An isoleucine on a helix of the target, a bacterial hemerythrin-like domain-containing protein, sits in the middle of a largely hydrophobic site. A 64-residue minibinder lies against it. Every structure and outcome here comes from modelling the two proteins together, and nothing is measured.

Target: MDMKTLLEHMQAHHGRCDQLYADGENFLLDEQIEEGLESIKSFLNEMERHFQMEETVLFPTFEEISGMRQGPTQVMRMEHQQMRNLLARMSEAVSSGDREEILEVGETMMILMQQHNVKEEGILYPMADQHLASYREELIERMDAVAIPA

Starting binder: MSKYEELLKIMEKVAKELGMSEEDAEEAIEKAIYAYLLNDPDDLEKFARTIMKKFFKEIKERNQ

Predicted structure:
Amino acid sequence: MDMKTLLEHMQAHHGRCDQLYADGENFLLDEQIEEGLESIKSFLNEMERHFQMEETVLFPTFEEISGMRQGPTQVMRMEHQQMRNLLARMSEAVSSGDREEILEVGETMMILMQQHNVKEEGILYPMADQHLASYREELIERMDAVAIPA
Amino acid sequence: MSKYEELLKIMEKVAKELGMSEEDAEEAIEKAIYAYLLNDPDDLEKFARTIMKKFFKEIKERNQ
């Protein structure tokens, strides 16, 4: 079996996050509030796990091996912080059960995610696959082990 | 072909056309990738040519 690329692995995780939000949105629009809030909580957790996979494993390894410390990964970290601001608003809305706020923030969040993900999938992940080819399996294993504290 | 591979190919071609040293080309390409991610331009070829010429000029001015 051919080994999965970093692009394939991370793109699949982008898809998982997208699906969690879409499921939550659909539940909330259908007035299934408890199921909706649970799916949105899962989305929030998986997004932070995704950022941690990149910020603690992928980006530092890329920076060390490539020598590009002030380049593409810095842009991605900056965009992560913009997205975290929206995720924090969404998290507060989940705690208060505010369906309309979740959906309002979600519209903006999905636009930012699409723009961010296109950059990673088109530029960063292919670049990482070229620079980190011999580390690919190790990095995927390490990223899969990332957990968010309870 | 990824957008990264396409962009890199164009930038390497432009660096060669401009007669840049390998060291200067590497510096300019790294900066150009950063600029690409900040600006997300529509026209890859036009962006790569414009930005590589800009950085080539800046590097030449720094070395004077």
């Amino acid at each position: 079996m051919d080994m999965k690329t970093l692009l394939e692995h991370m793109q699949a995780h982008h898809g998982r996050c997208d699906q969690l939000y879409a499921d939550g949105e659909n539940f909330l629009l259908d007035e299934q509030i408890e199921e909706g809030l649970e799916s949105i909580k899962s989305f929030l957790n998986e997004m932070e796990r995704h950022f941690q996979m990149e910020e603690t494993v992928l980006f530092p390894t890329f920076e060390e091996i490539s020598g590009m410390r002030q380049g593409p990964t810095q842009v991605m970290r900056m965009e992560h912080q913009q997205m975290r601001n929206l995720l924090a608003r969404m998290s507060e809305a989940v705690s208060s059960g505010d369906r309309e706020e979740i959906l309002e923030v979600g519209e903006t969040m999905m636009i930012l995610m699409q723009q961010h993900n296109v950059k990673e999938e088109g530029i960063l992940y292919p670049m990482a696959d070229q620079h980190l080819a011999s580390y690919r399996e190790e990095l995927i294993e390490r990223m899969d082990a990332v957990a968010i504290p309870a | 072909m990824s957008k990264y591979e396409e962009l890199l190919k164009i930038m390497e071609k432009v660096a060669k056309e401009l007669g840049m040293s390998e060291e200067d080309a590497e510096e300019a390409i790294e900066k150009a990738i950063y600029a690409y991610l900040l600006n997300d331009p529509d026209d890859l070829e036009k962006f790569a040519r414009t930005i590589m010429k800009k950085f080539f000029k800046e590097i030449k001015e720094r070395n004077q």

That isoleucine is I123. The binder's first helix and the loop before it meet the target's G122, I123, P126, M127 and Q130. Its second helix reaches I123 and M127 too, along with K119 and the stretch from M68 to V75. Mutations are always in the binder, and each round is compared with the baseline, the best design so far.

## Round 1: position 38

We begin with L to V at position 38, where the leucine rests on the target's V75. Predicted affinity holds steady, and the baseline stays. The shorter valine only grazes V75, so a full contact here seems dispensable.

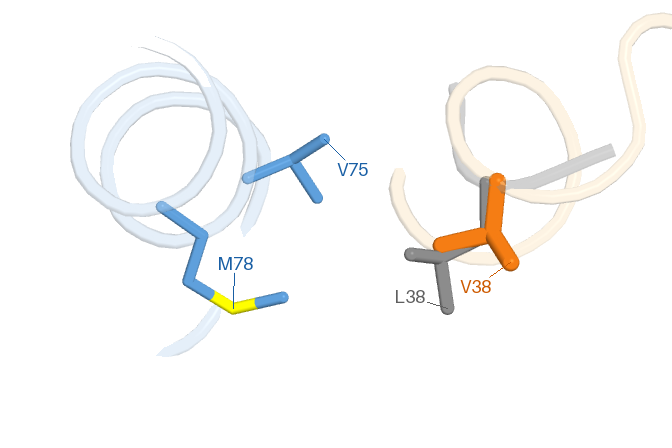
L to V at position 38 near V75 and M78, with the old side chain gray, the new one orange and target residues blue. Dashes in these pictures mark polar contacts in a single prediction; the discussion ignores those that don't recur across predictions.

## Round 2: position 4

Next is Y to R at position 4. The tyrosine lies against the target's I123, P126, M127 and Q130, and its backbone hydrogen-bonds to that of G122. Computed binding goes down sharply, and the model finds no reliable placement for the binder. Arginine could make the same backbone bond, so the likely loss is the ring's fit on a mostly nonpolar surface.

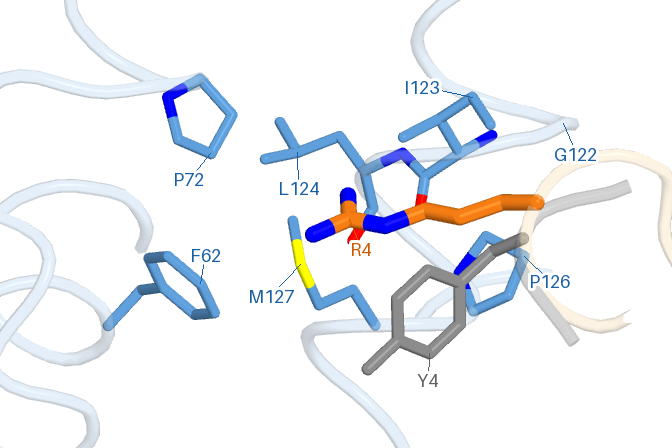
Y to R at position 4, overlaid on the earlier pose, with target residues including G122, I123, P126 and M127.

## Round 3: position 40

This round makes D to E at position 40, a loop residue that just brushes the target's K119. The variant is about as likely to bind as before, by the model, and is not kept. The longer glutamate does settle against K119, but bringing an acid closer brings no evident gain.

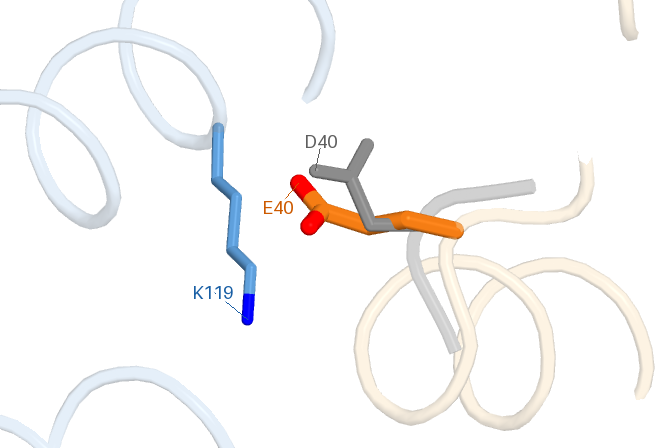
D to E at position 40 beside the target's K119.

## Round 4: positions 3 and 30

Two charges flip: K to E at position 3, which touches the target's G122 and I123, and E to K at position 30, which touches M68. Predicted affinity rises, and this becomes the baseline. Both new residues keep the same partners, so the contacts don't explain the gain, and neither mutation can claim it alone.

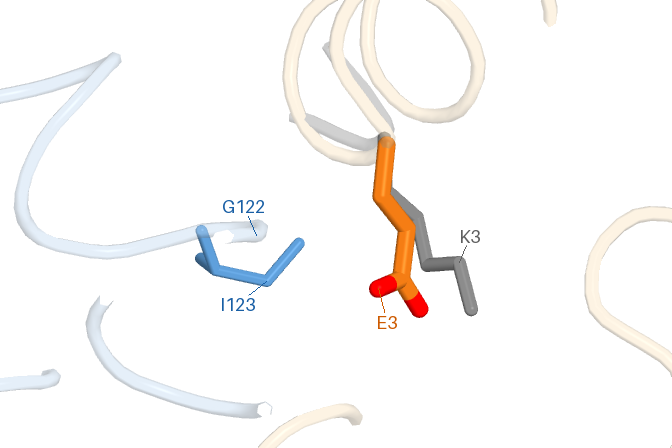
K to E at position 3 with the target's G122 and I123.

## Round 5: positions 37 and 38

Here we have L to Y at position 37 and L to Y at position 38. L37 nestles among the target's P72, V75, K119 and I123, with a backbone hydrogen bond to K119, while L38 touches V75. Computed binding drops steeply, and no dependable complex emerges. The rings may be too bulky, though either could be responsible.

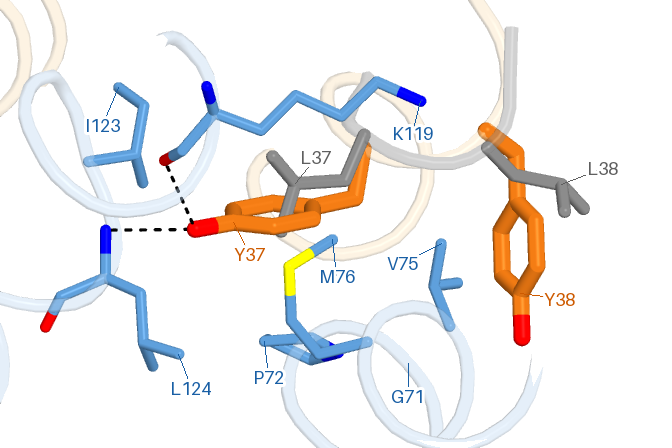
L to Y at positions 37 and 38, with target residues including P72, V75, K119 and I123.

## Round 6: position 37

Now L to R at position 37 comes alone, replacing the leucine between the target's P72, V75, K119 and I123. By the model, this design is far less likely to bind, and its position on the target is uncertain. Arginine would bring a charge into a greasy hollow beside K119, which is probably costly.

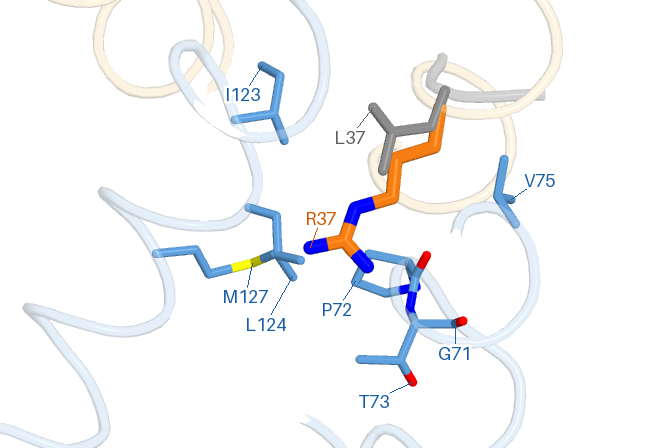
L to R at position 37, overlaid on the earlier pose, with target residues including P72, V75 and I123.

## Round 7: position 33

The mutation is I to A at position 33, whose side chain leans on the target's M127. Predicted affinity falls a long way, with no convincing binding mode left. Alanine presumably leaves a gap against the methionine, and may also loosen the packing between the binder's own helices.

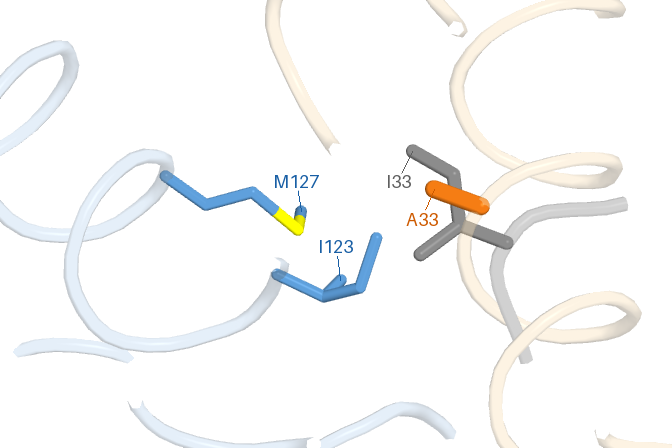
I to A at position 33 near the target's I123 and M127.

## Round 8: positions 2 and 33

S to T at position 2 is paired with I to Y at position 33. The serine touches the target's P126, and the isoleucine M127. Computed binding goes down heavily. Yet T2 still meets P126, and Y33 reaches I123 as well as M127, so lost contacts are not the explanation. Together with round 7, this suggests position 33 needs a particular size and shape, though the threonine may contribute.

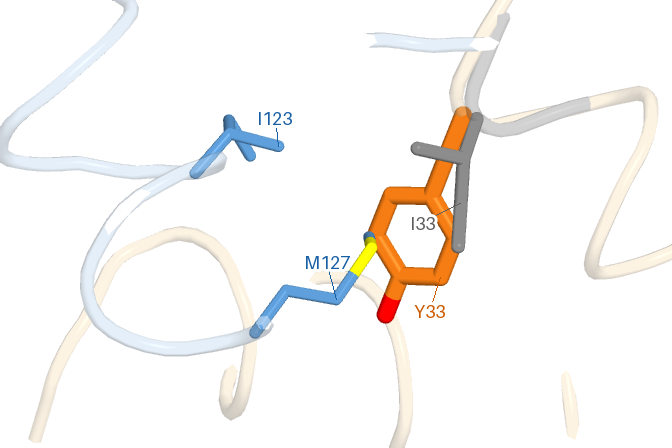
I to Y at position 33 with the target's I123 and M127.

## Round 9: position 37

With L to E at position 37, an acid replaces the leucine that contacts the target's P72, V75, K119 and I123. Predicted affinity plunges, and the model cannot place the binder with confidence. Since both charges fare badly here, the hollow seems to need a nonpolar occupant, even with K119 nearby.

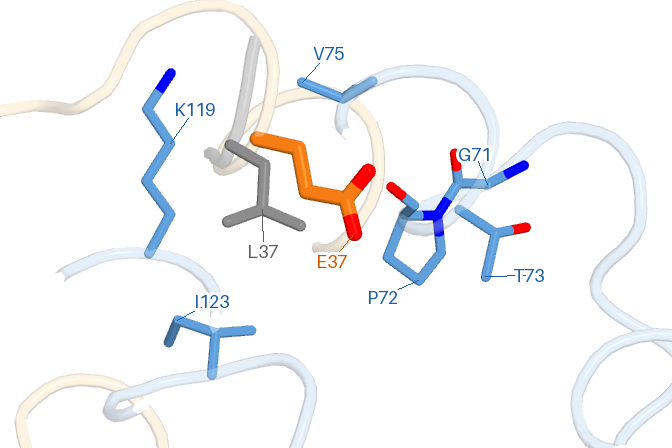
L to E at position 37, overlaid on the earlier pose, with target residues including P72, V75, K119 and I123.

## Round 10: positions 3, 7 and 36

This round combines E to A at position 3, L to K at position 7 and Y to T at position 36. E3 touches the target's G122 and I123, L7 skims I123, and Y36 rests against it. The result is much less likely to bind, by the model, and has no settled pose. Stripping nonpolar cover from I123 is a plausible cause, but the three effects can't be separated.

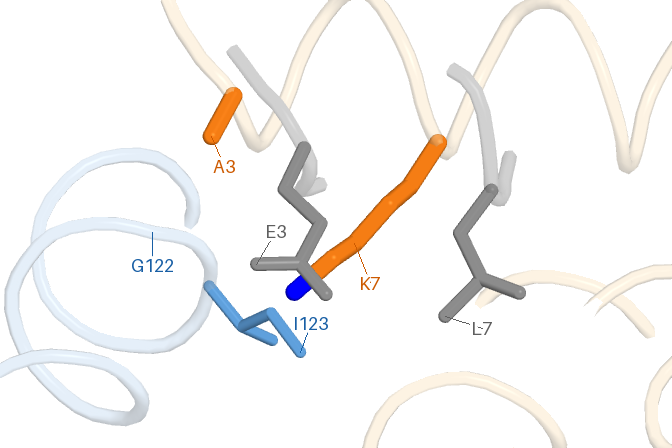
E to A at position 3 and L to K at position 7, near the target's G122 and I123.

## Round 11: positions 3, 4 and 36

The mutations are E to P at position 3, Y to R at position 4 and Y to F at position 36. All three old residues touch the target's I123, with E3 also on G122 and Y4 spanning G122, P126, M127 and Q130. Computed binding goes far down, leaving no trustworthy complex. R4 alone did as much in round 2, so we learn little about the other two.

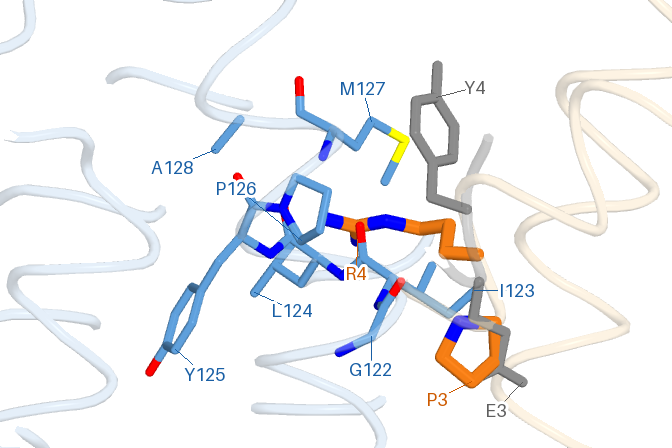
Y to R at position 4 and E to P at position 3, overlaid on the earlier pose, with the target's G122 through A128.

## Round 12: positions 2, 3 and 37

S to M at position 2 and E to V at position 3 accompany L to W at position 37. S2 meets the target's P126, E3 meets G122 and I123, and L37 sits among P72, V75, K119 and I123. Predicted affinity falls severely, and the binder's placement is unresolved. Tryptophan may overfill the hollow, as tyrosine may have, but neither ring is tested alone.

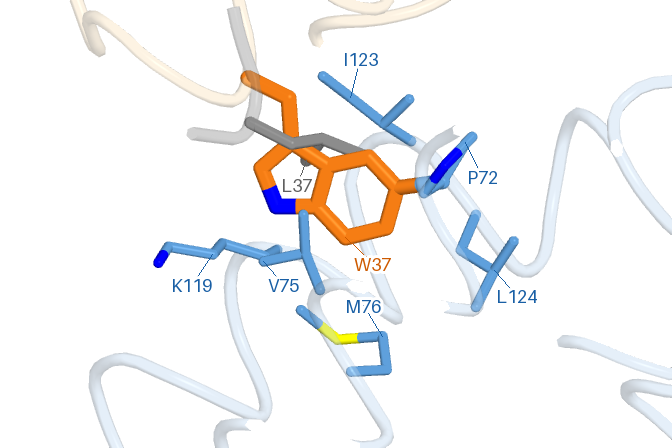
L to W at position 37, with target residues including P72, V75, K119 and I123.

## Round 13: position 34

Next comes Y to K at position 34. In the baseline, this tyrosine lies over the target's Q70, G71 and V75. Computed binding goes up, and the lysine is carried forward. It keeps those contacts and adds hydrogen bonds to the Q70 backbone and to Q74. Its carbon chain probably stands in for the ring, while its flexible amino tip finds acceptors on this more polar edge.

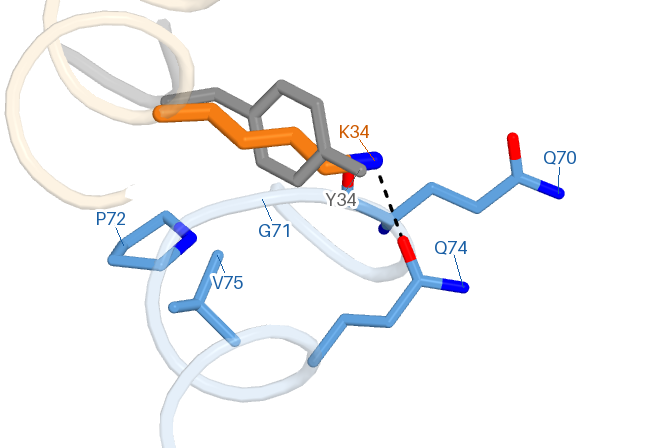
Y to K at position 34 with the target's Q70, G71, P72, Q74 and V75.

## Round 14: positions 40, 44 and 55

D to P at position 40 comes with L to I at position 44 and F to L at position 55. D40 only grazes the target's K119, and the other two, in the binder's third helix, make no lasting target contact. The model rates this design more likely to bind, so all three join the baseline. P40 now rests on K119, while I44 and L55 stay off the interface. A stiffer loop or better internal packing could explain the gain, but no mutation is isolated.

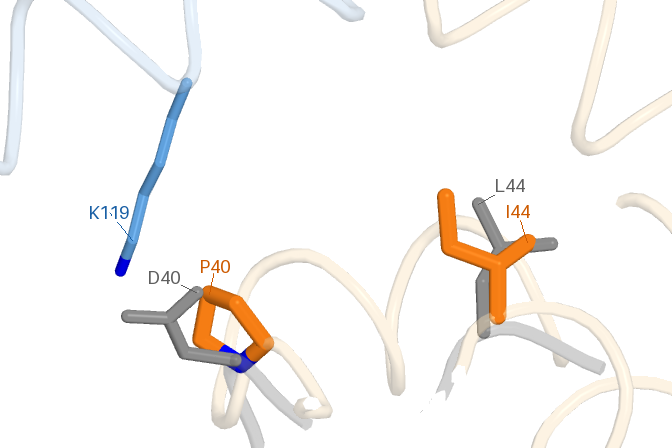
D to P at position 40 and L to I at position 44, with the target's K119.

## Round 15: position 30

K to E at position 30 restores the starting residue where the lysine touches the target's M68. Predicted affinity is essentially unchanged, so K30 stays. The glutamate touches M68 and G71 and hydrogen-bonds to the backbone of R69, Q70 and G71. Meanwhile the binder's I33 gains contact with P72, and K34 stops packing against Q70. These shifts may offset each other, and the extra hydrogen bonds yield no net benefit.

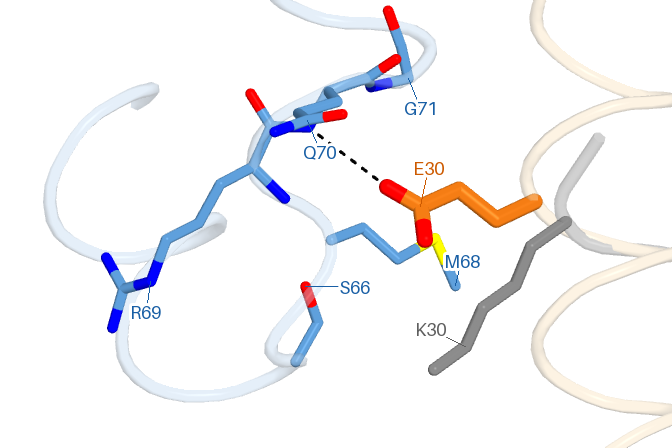
K to E at position 30 beside the target's S66, M68, R69, Q70 and G71.

## Round 16: position 34

Now it is K to E at position 34, where the lysine lies along the target's Q70, G71 and V75 and hydrogen-bonds to Q74 and the Q70 backbone. Computed binding goes down dramatically, with no credible pose. Unlike lysine or tyrosine, a charged glutamate cannot donate a hydrogen bond, and it offers V75 less nonpolar surface. Its charge may also be unwelcome near the loop's carbonyl oxygens.

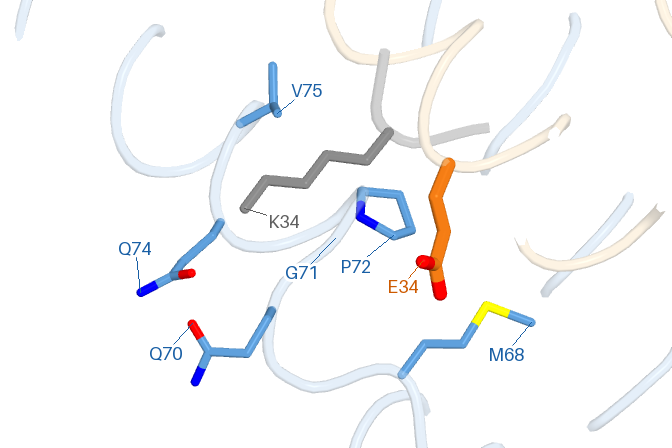
K to E at position 34, with target residues including Q70, G71, Q74 and V75.

## Round 17: positions 11, 26 and 30

This round makes M to I at position 11, E to A at position 26 and K to E at position 30. Only K30 has a steady target contact, with M68. Predicted affinity stays level, and the baseline stands. E30 repeats its round 15 contacts, with the same shifts at I33 and K34. I11 and A26 remain off the interface and appear to be tolerated.

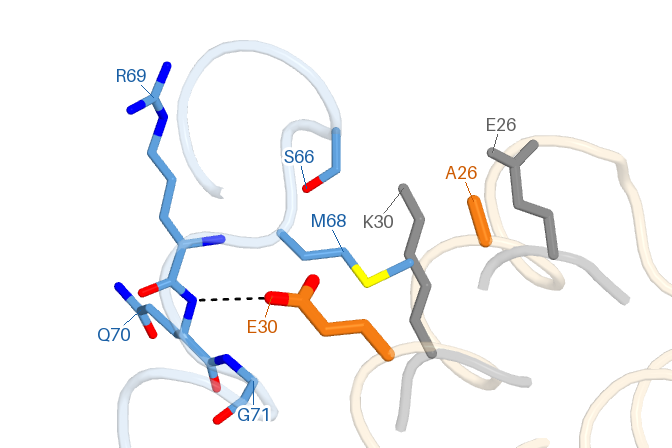
K to E at position 30 and E to A at position 26, with the target's S66, M68, R69, Q70 and G71.

## What the target wants

The best design is the one from round 14, with predicted affinity far above the start and a confidently modelled interface. Its changes are E3, K30, K34, P40, I44 and L55.

Final binder: MSEYEELLKIMEKVAKELGMSEEDAEEAIKKAIKAYLLNPPDDIEKFARTIMKKLFKEIKERNQ

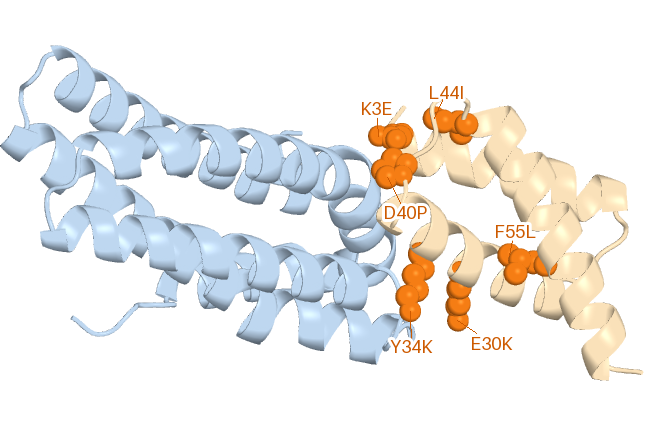
The final complex, with the target pale blue, the binder pale orange and side chains that differ from the start as orange spheres.

The predictions favor a well-fitted hydrophobic center: the binder's Y4 across the target's I123, P126 and M127, a mid-sized aliphatic residue like I33 against M127, and L37 among P72, V75, K119 and I123. Y36 also covers I123, though it is never changed alone. At the polar edge, they favor a long, positively charged hydrogen-bond donor, K34, reaching the target's Q70 and Q74.

The rim is more forgiving. Binder position 30 takes K or E, position 38 takes L or V, and position 40 takes D or E. E3 and P40 belong to favored combinations, without individual credit.

The predictions argue against arginine at position 4, alanine at 33, either charge at 37 and glutamate at 34. Large rings at 33 or 37 also look risky, though they appear only alongside other mutations.